The target is an Hsp20/alpha crystallin family protein from Halobacteriales.

Target sequence: MTIREIGRSVGSAVLQRVGRAASKVQESKPLPVDLLESDDAYLVVFDAPGATGSDVQVRYAEGAVHVRIDRFRDYYEGFEMLFPGRGLSLDGKADLPTDAVVDANEASATLTEHGTLRVRVPKRAEEKGESDSVSAEA

Starting nanobody, numbered sequentially along the chain: QGQLVESGGGLVQPGGSLRLSCADAGDGFSDYNMAWYRQAPGKERELVARISDWNLKLYADFVKGRFTISRDNAKSTLYLQMNSLKPEDTAMYYCARNLWNRLGDTYWGQGTRVTVSA

In silico complex, binder last:
């Protein structure tokens, strides 16, 4: 074993430690999100980088859309991991407006091939046909 | 124990339909996120659809509106309605459940085979 090989091994261990610290920083930050509204629905759009559908959980609870991503690093044959800096466990949350009235049972999501997660949450139609009275200036 | 038993698989022609069912014999069905995965020979298991404990549905991109996931909490049963089936849908289909943020603790069924013959 040469001196160069020993030095490289020590440097690799230091880089790996720094990389794991960087990944934890990313994991502590919420996923970026846009909230949009139409006449009949809310649309919540999360960044979901490097995730497949198998990695993603989505739910609506307590007036908010919640996202969890548990992604994995691919294996690259012939390459050695020196800096594992990507976060693997990522979280996102989007509060809907406090006066939102939604049909959560009809909400659905799609993960695009470009790594965005689109969550559509339909608004609840007024029962008994009283749509105009919904606006109660509350 | 919470066993998951899938049923409804079979042989079907392209363009056909099947409805898969997954009965959960355990307690607390309504608290789980439920999912259908599939695995074709020689390929990795992949998500088909997921439905949260609050009925929010996530579909894999390849589904393209052909499949519908649903659940009946009163019967502790998960469903997958598959329409417009294609030969590439041929796979073993697995029911799965997990609690929120516990994908690592997913419990799997034994699977039901779907074959779409060209």
């Amino acid at each position: 074993m040469t001196i160069r090989e020993i030095g490289r091994s020590v440097g690799s261990a230091v880089l790996q430690r720094v990389g794991r610290a960087a990944s934890k920083v990313q994991e502590s930050k919420p996923l970026p999100v846009d909230l949009l509204e139409s006449d009949d629905a809310y649309l919540v759009v999360f960044d979901a980088p490097g995730a497949t559908g198998s990695d993603v959980q989505v739910r609506y609870a307590e007036g908010a859309v919640h996202v969890r991503i548990d992604r994995f690093r691919d294996y690259y044959e012939g390459f050695e991991m020196l800096f594992p800096g990507r976060g693997l466990s990522l979280d996102g949350k989007a509060d809907l407006p406090t006066d939102a009235v939604v049909d959560a049972n009809e909400a659905s999501a799609t993960l695009t091939e470009h790594g965005t997660l689109r969550v559509r949450v339909p608004k609840r139609a007024e029962e008994k046909g009283e749509s105009d009275s919904v606006s109660a200036e509350a | 124990q919470g066993q998951l038993v899938e049923s409804g698989g079979g042989l079907v022609q392209p363009g056909g339909s099947l409805r898969l069912s997954c009965a959960d014999a355990g307690d607390g069905f309504s608290d789980y996120n439920m999912a259908w995965y599939r695995q074709a020979p020689g390929k990795e298991r992949e998500l088909v659809a997921r439905i949260s404990d609050w009925n929010l549905k996530l579909y894999a991109d390849f589904v393209k509106g052909r499949f519908t996931i649903s659940r009946d909490n009163a019967k502790s049963t998960l469903y997958l309605q598959m329409n417009s089936l294609k030969p590439e849908d041929t796979a073993m289909y697995y029911c799965a459940r997990n609690l929120w943020n516990r994908l690592g603790d997913t419990y799997w069924g034994q699977g039901t085979r779907v074959t779409v013959s060209a």

All structures and binding outcomes here come from computation rather than measurement.

## Mutant 1: N33D

N33D is predicted to be a far weaker binder than its parent, the starting design. In the parent, N33 of CDR1 hydrogen-bonds to target Q57. The edit puts a charged group of similar size in place of the amide, but the mutant has no reliable bound structure, so its contacts cannot explain the loss. The parent is kept.

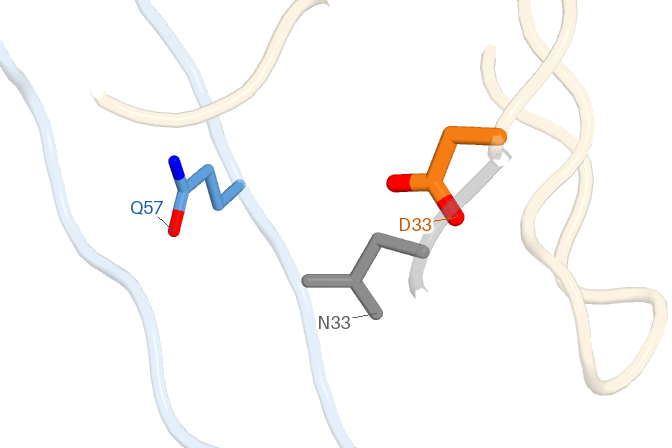
N33D beside target Q57, with the old side chain in gray, the new one in orange and the target in blue. In every panel, a dashed line is a polar contact in that particular model; only those that persist from model to model count as bonds in the text.

## Mutant 2: W100P

The W100P mutant is expected to associate with the target much less readily than the parent. W100 in CDR3 lies across target strand residues Q57, V58, R59, H66, V67 and R68, whereas the proline mutant cannot be placed with confidence. Proline probably covers too little of this surface and may also distort the loop. Tryptophan stays.

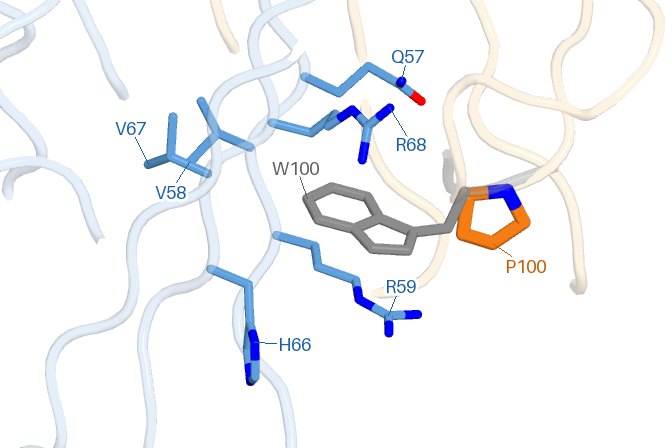
W100P overlaid on the parent's pose, with target Q57, V58, R59, H66, V67 and R68.

## Mutant 3: S52K

With S52K, modelled binding is greatly diminished. The small CDR2 serine sits against target R59, and no dependable complex emerges with lysine. A long, positive side chain may both crowd and repel that arginine. The edit is dropped.

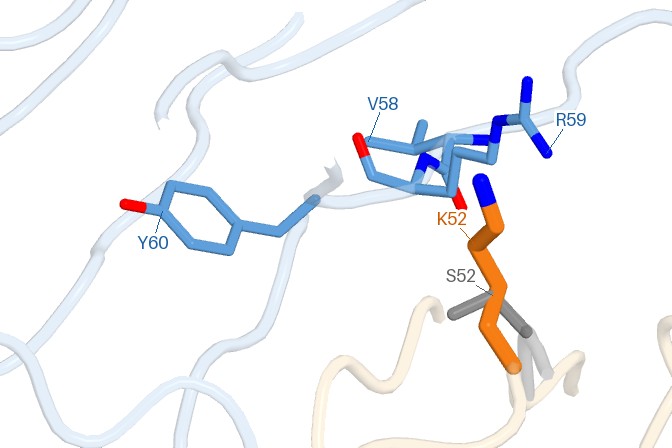
S52K overlaid on the parent's pose, with target V58, R59 and Y60.

## Mutant 4: N101K

In the N101K mutant, predicted recognition of the target is far better. Like the asparagine, the CDR3 lysine makes a backbone hydrogen bond to target Q57 and rests against target R68, but it adds a salt bridge to target D91. That pairing appears to outweigh the cost of bringing a positive charge near R68. This mutant becomes the parent.

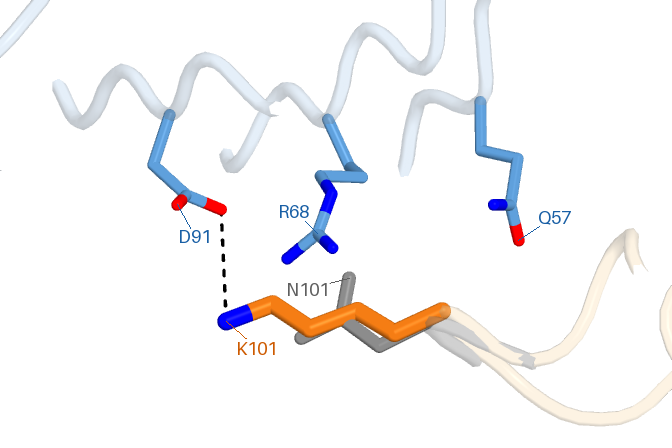
N101K with target Q57, R68 and D91.

## Mutant 5: S52H

S52H is computed to be about as effective a binder as the parent. Histidine exchanges the serine's contact with target R59 for contacts with target Q57 and V58, including a hydrogen bond to the V58 backbone. Meanwhile, binder R50 loses its bond to the backbone of target S54, and binder W54 leaves target Y60 and A61. The gains and losses seem to cancel, and serine is retained.

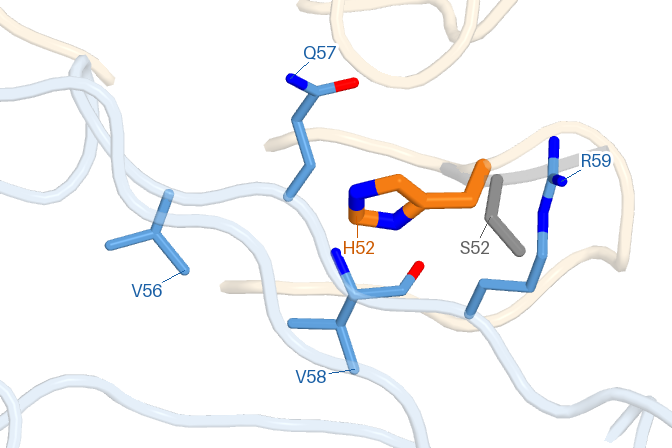
S52H with target V56, Q57, V58 and R59.

## Mutant 6: W54R

The W54R mutant is predicted to associate far less readily than the parent. W54 in CDR2 leans on target Y60 and A61, while the arginine forms a salt bridge with target D74 in a different binding pose. The new charge pair thus belongs to a rearranged interface and apparently does not make up for the original fit. The parent is unchanged.

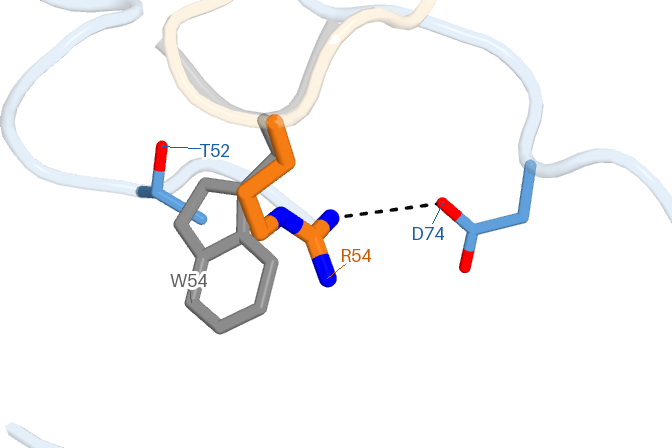
W54R with target T52 and D74, the parent binder overlaid on the new pose.

## Mutant 7: L103D

In the presence of L103D, computed binding falls sharply. The parent's L103, in CDR3, touches target Q57, and the mutant yields no trustworthy pose. Aspartate removes nonpolar surface and would bring a negative charge near target D55 and D70, either of which could be costly. Leucine is kept.

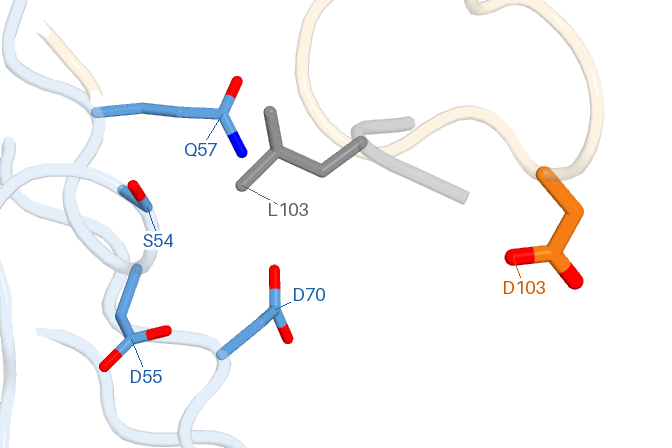
L103D overlaid on the parent's pose, with target S54, D55, Q57 and D70.

## Mutant 8: W54N

With W54N, recognition of the target is predicted to improve. Asparagine gives up the tryptophan's contact with target A61, but stays against target Y60 and adds a hydrogen bond to its backbone. A compact, neutral amide that can pair with this strand seems to suit the site better than a large ring or a long, charged side chain. W54N joins N101K in the parent.

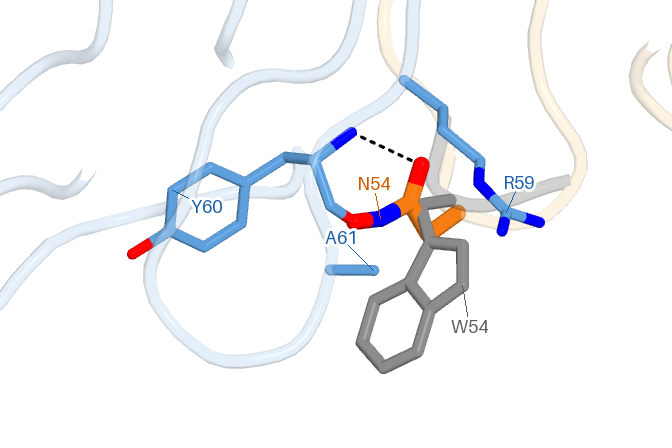
W54N with target R59, Y60 and A61.

## Mutant 9: G104R

G104R is expected to bind about as well as the parent. Neither glycine nor arginine at this CDR3 position holds a persistent contact with the target, which is consistent with the lack of change. The parent stays as it is.

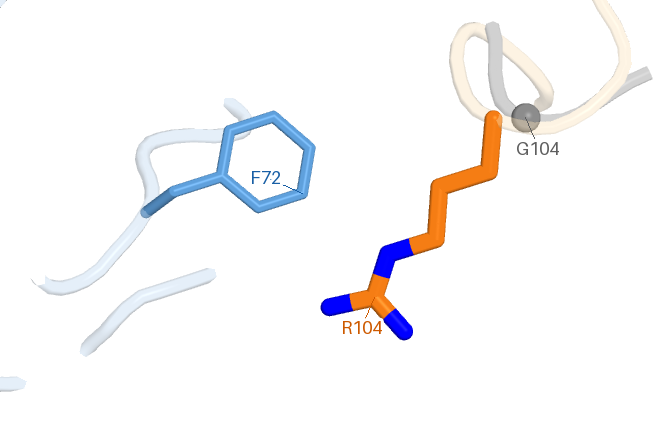
G104R with target F72.

## Mutant 10: S52Y

As modelled, the S52Y mutant associates much less readily than the parent. In place of the serine's contact with target R59, tyrosine meets target Q57 and V58 and hydrogen-bonds to the backbone of target V56. Binder R50 loses its own bond to that backbone and gains one to the backbone of target G53, while binder L47 loses its contact and backbone hydrogen bond with target S54.

Binder D53 gains a salt bridge to target R59, and binder R102 reaches target F72, but these additions do not compensate. The likely problem is that tyrosine, larger than the tolerated histidine, displaces neighbouring interactions. The edit is not kept.

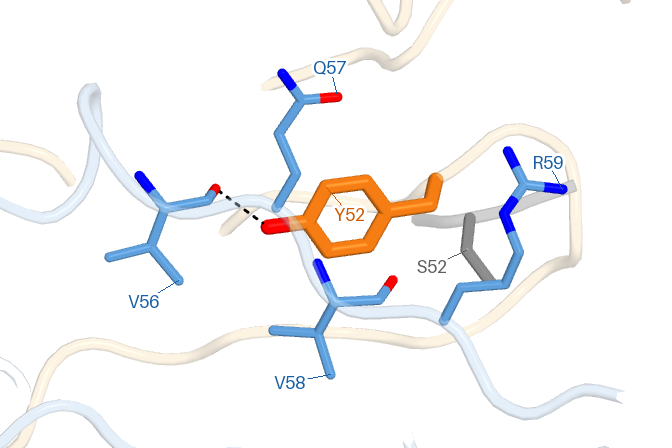
S52Y with target V56, Q57, V58 and R59.

## Mutant 11: N33D, M34I and G104R

With N33D, M34I and G104R together, predicted binding is enhanced. In CDR1, N33 only grazes target Q57 in this parent, whereas D33 hydrogen-bonds to it. Binder residue 34 has no lasting target contact as either methionine or isoleucine. Unlike the glycine it replaces, binder R104 lies against target F72 and hydrogen-bonds to the backbone of target R71.

Elsewhere, binder R50 gains a bond to the backbone of target G53, and binder L103 meets target V56. Target Q57 trades a hydrogen bond with binder N98 for one with the backbone of binder L99, and binder L47 releases target S54.

No single edit can take the credit. N33D alone is strongly unfavorable in the starting design, and G104R alone is neutral in this parent, so their effects appear to depend on the surrounding sequence. All three edits are carried forward.

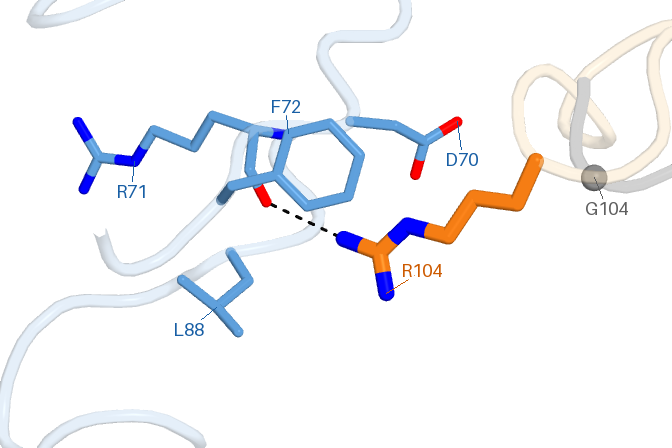
G104R with target D70, R71, F72 and L88.

## Mutant 12: W100L

In the W100L mutant, computed recognition is far poorer. Leucine maintains none of the tryptophan's contacts with target Q57 to R59 and H66 to R68. Binder D33, S52 and L56 also lose their respective contacts with target Q57, R59 and S108. New contacts link binder L56 to target Y60, binder Y59 to target L111 through their backbones, and binder D61 to target T112, suggesting that the binder shifts. Hydrophobic character alone seems insufficient at position 100, and the parent is retained.

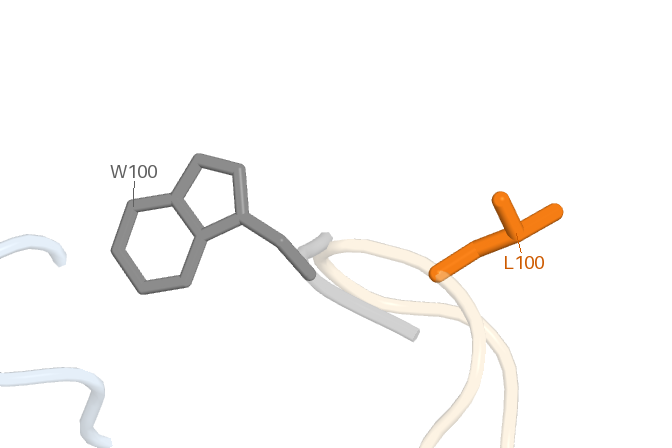
W100L, the parent binder overlaid on the new pose, with no target residue near enough to draw.

## Mutant 13: K101W

K101W is predicted to be a weaker binder than the parent. Tryptophan preserves the backbone hydrogen bond to target Q57 and the contact with target R68, and it removes the close approach of like charges. It also touches target D91 but cannot form the lysine's salt bridge. Together with the asparagine comparison, this points to charge pairing as the advantage of lysine, which stays.

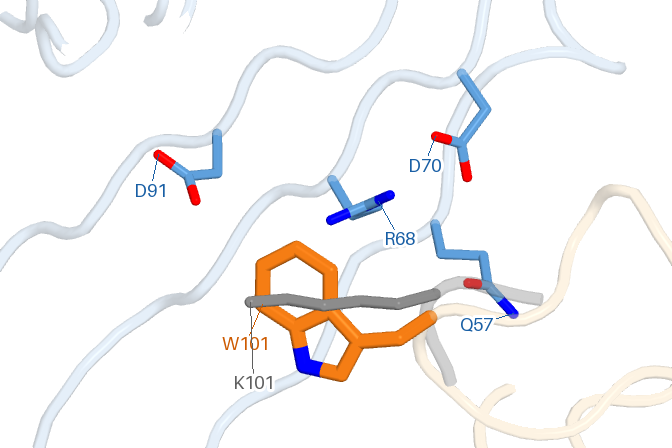
K101W with target Q57, R68, D70 and D91.

## Mutant 14: L56N

The L56N mutant is expected to associate far less readily than the parent. L56 in CDR2 nestles among target V58, R59, A107 and S108, and with asparagine no convincing bound arrangement is found. Although similar in size, a polar amide is probably a poor substitute for leucine's nonpolar packing between these two target segments. The edit is dropped.

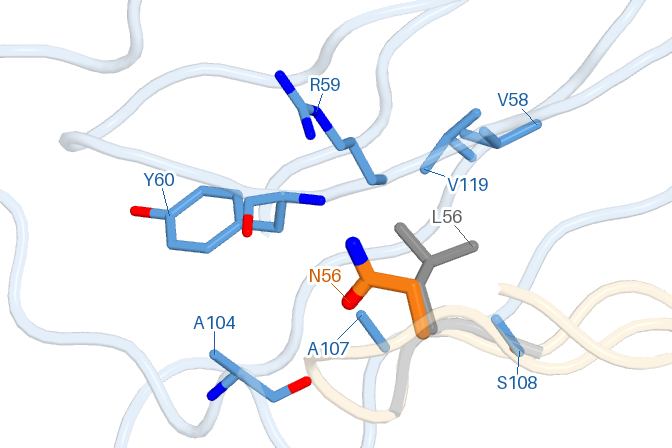
L56N overlaid on the parent's pose, with target V58, R59, Y60, A104, A107, S108 and V119.

## Mutant 15: W100T

With W100T, modelled binding is greatly reduced. Threonine makes no stable contact where tryptophan spans the target strands. Nearby, binder L99 loses its backbone bond to target Q57, and binder K101 loses both its contact with target R68 and its salt bridge to target D91. Binder Y59 and D61 gain the same contacts with target L111 and T112 as in W100L. The large ring thus appears to hold its neighbours in place as well as covering the target. The parent is kept.

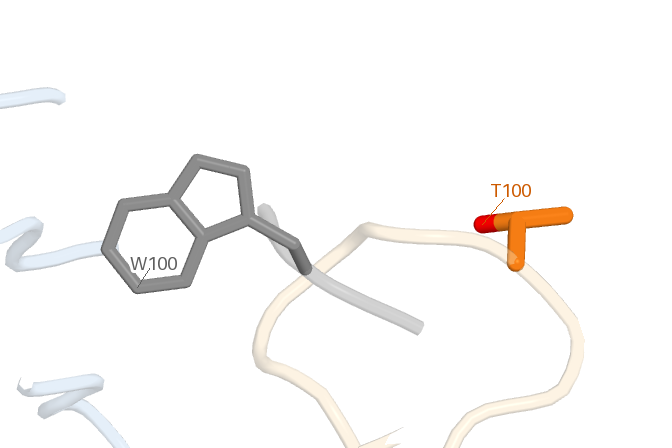
W100T, the parent binder overlaid on the new pose, with no target residue near enough to draw.

## Final design and target preferences

The best design in the series is mutant 11, which carries N33D, M34I, W54N, N101K and G104R. It is predicted to bind far better than the starting design, and its interface is modelled with confidence.

Final sequence: QGQLVESGGGLVQPGGSLRLSCADAGDGFSDYDIAWYRQAPGKERELVARISDNNLKLYADFVKGRFTISRDNAKSTLYLQMNSLKPEDTAMYYCARNLWKRLRDTYWGQGTRVTVSA

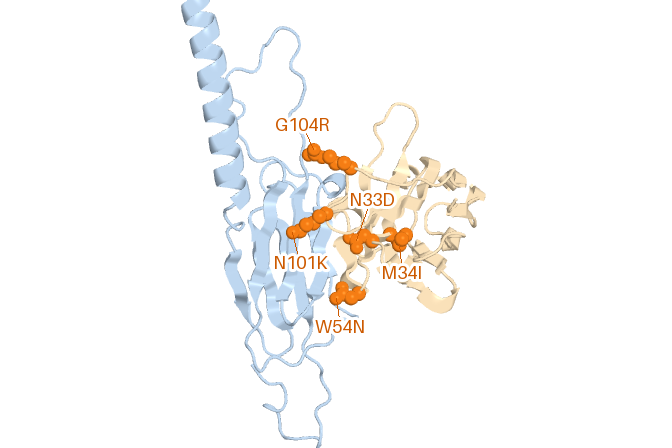
The whole final complex, with the target in pale blue, the binder in pale orange and the side chains that differ from the start as orange spheres.

The predictions favor a binder that grips the target strand around Q57 to Y60 with both CDR2 and CDR3. In CDR3, this means a broad tryptophan ring at 100, a lysine at 101 to pair with target D91, and a nonpolar leucine at 103. In CDR2, it means leucine at 56, a compact hydrogen-bonding asparagine at 54, and serine at 52, where histidine is also tolerated. The backbones of binder K57 and Y59 pair with the target segment from A107 to A109 in both the starting and final designs, although no edit tests them. Binder D33, I34 and R104 are favored only as a set.

The predictions disfavor proline, leucine or threonine at binder position 100, lysine or tyrosine at 52, arginine at 54, asparagine at 56, aspartate at 103 and loss of the positive charge at 101. Across the series, a new hydrogen bond or salt bridge appears to help most when the rest of the interface stays largely in place.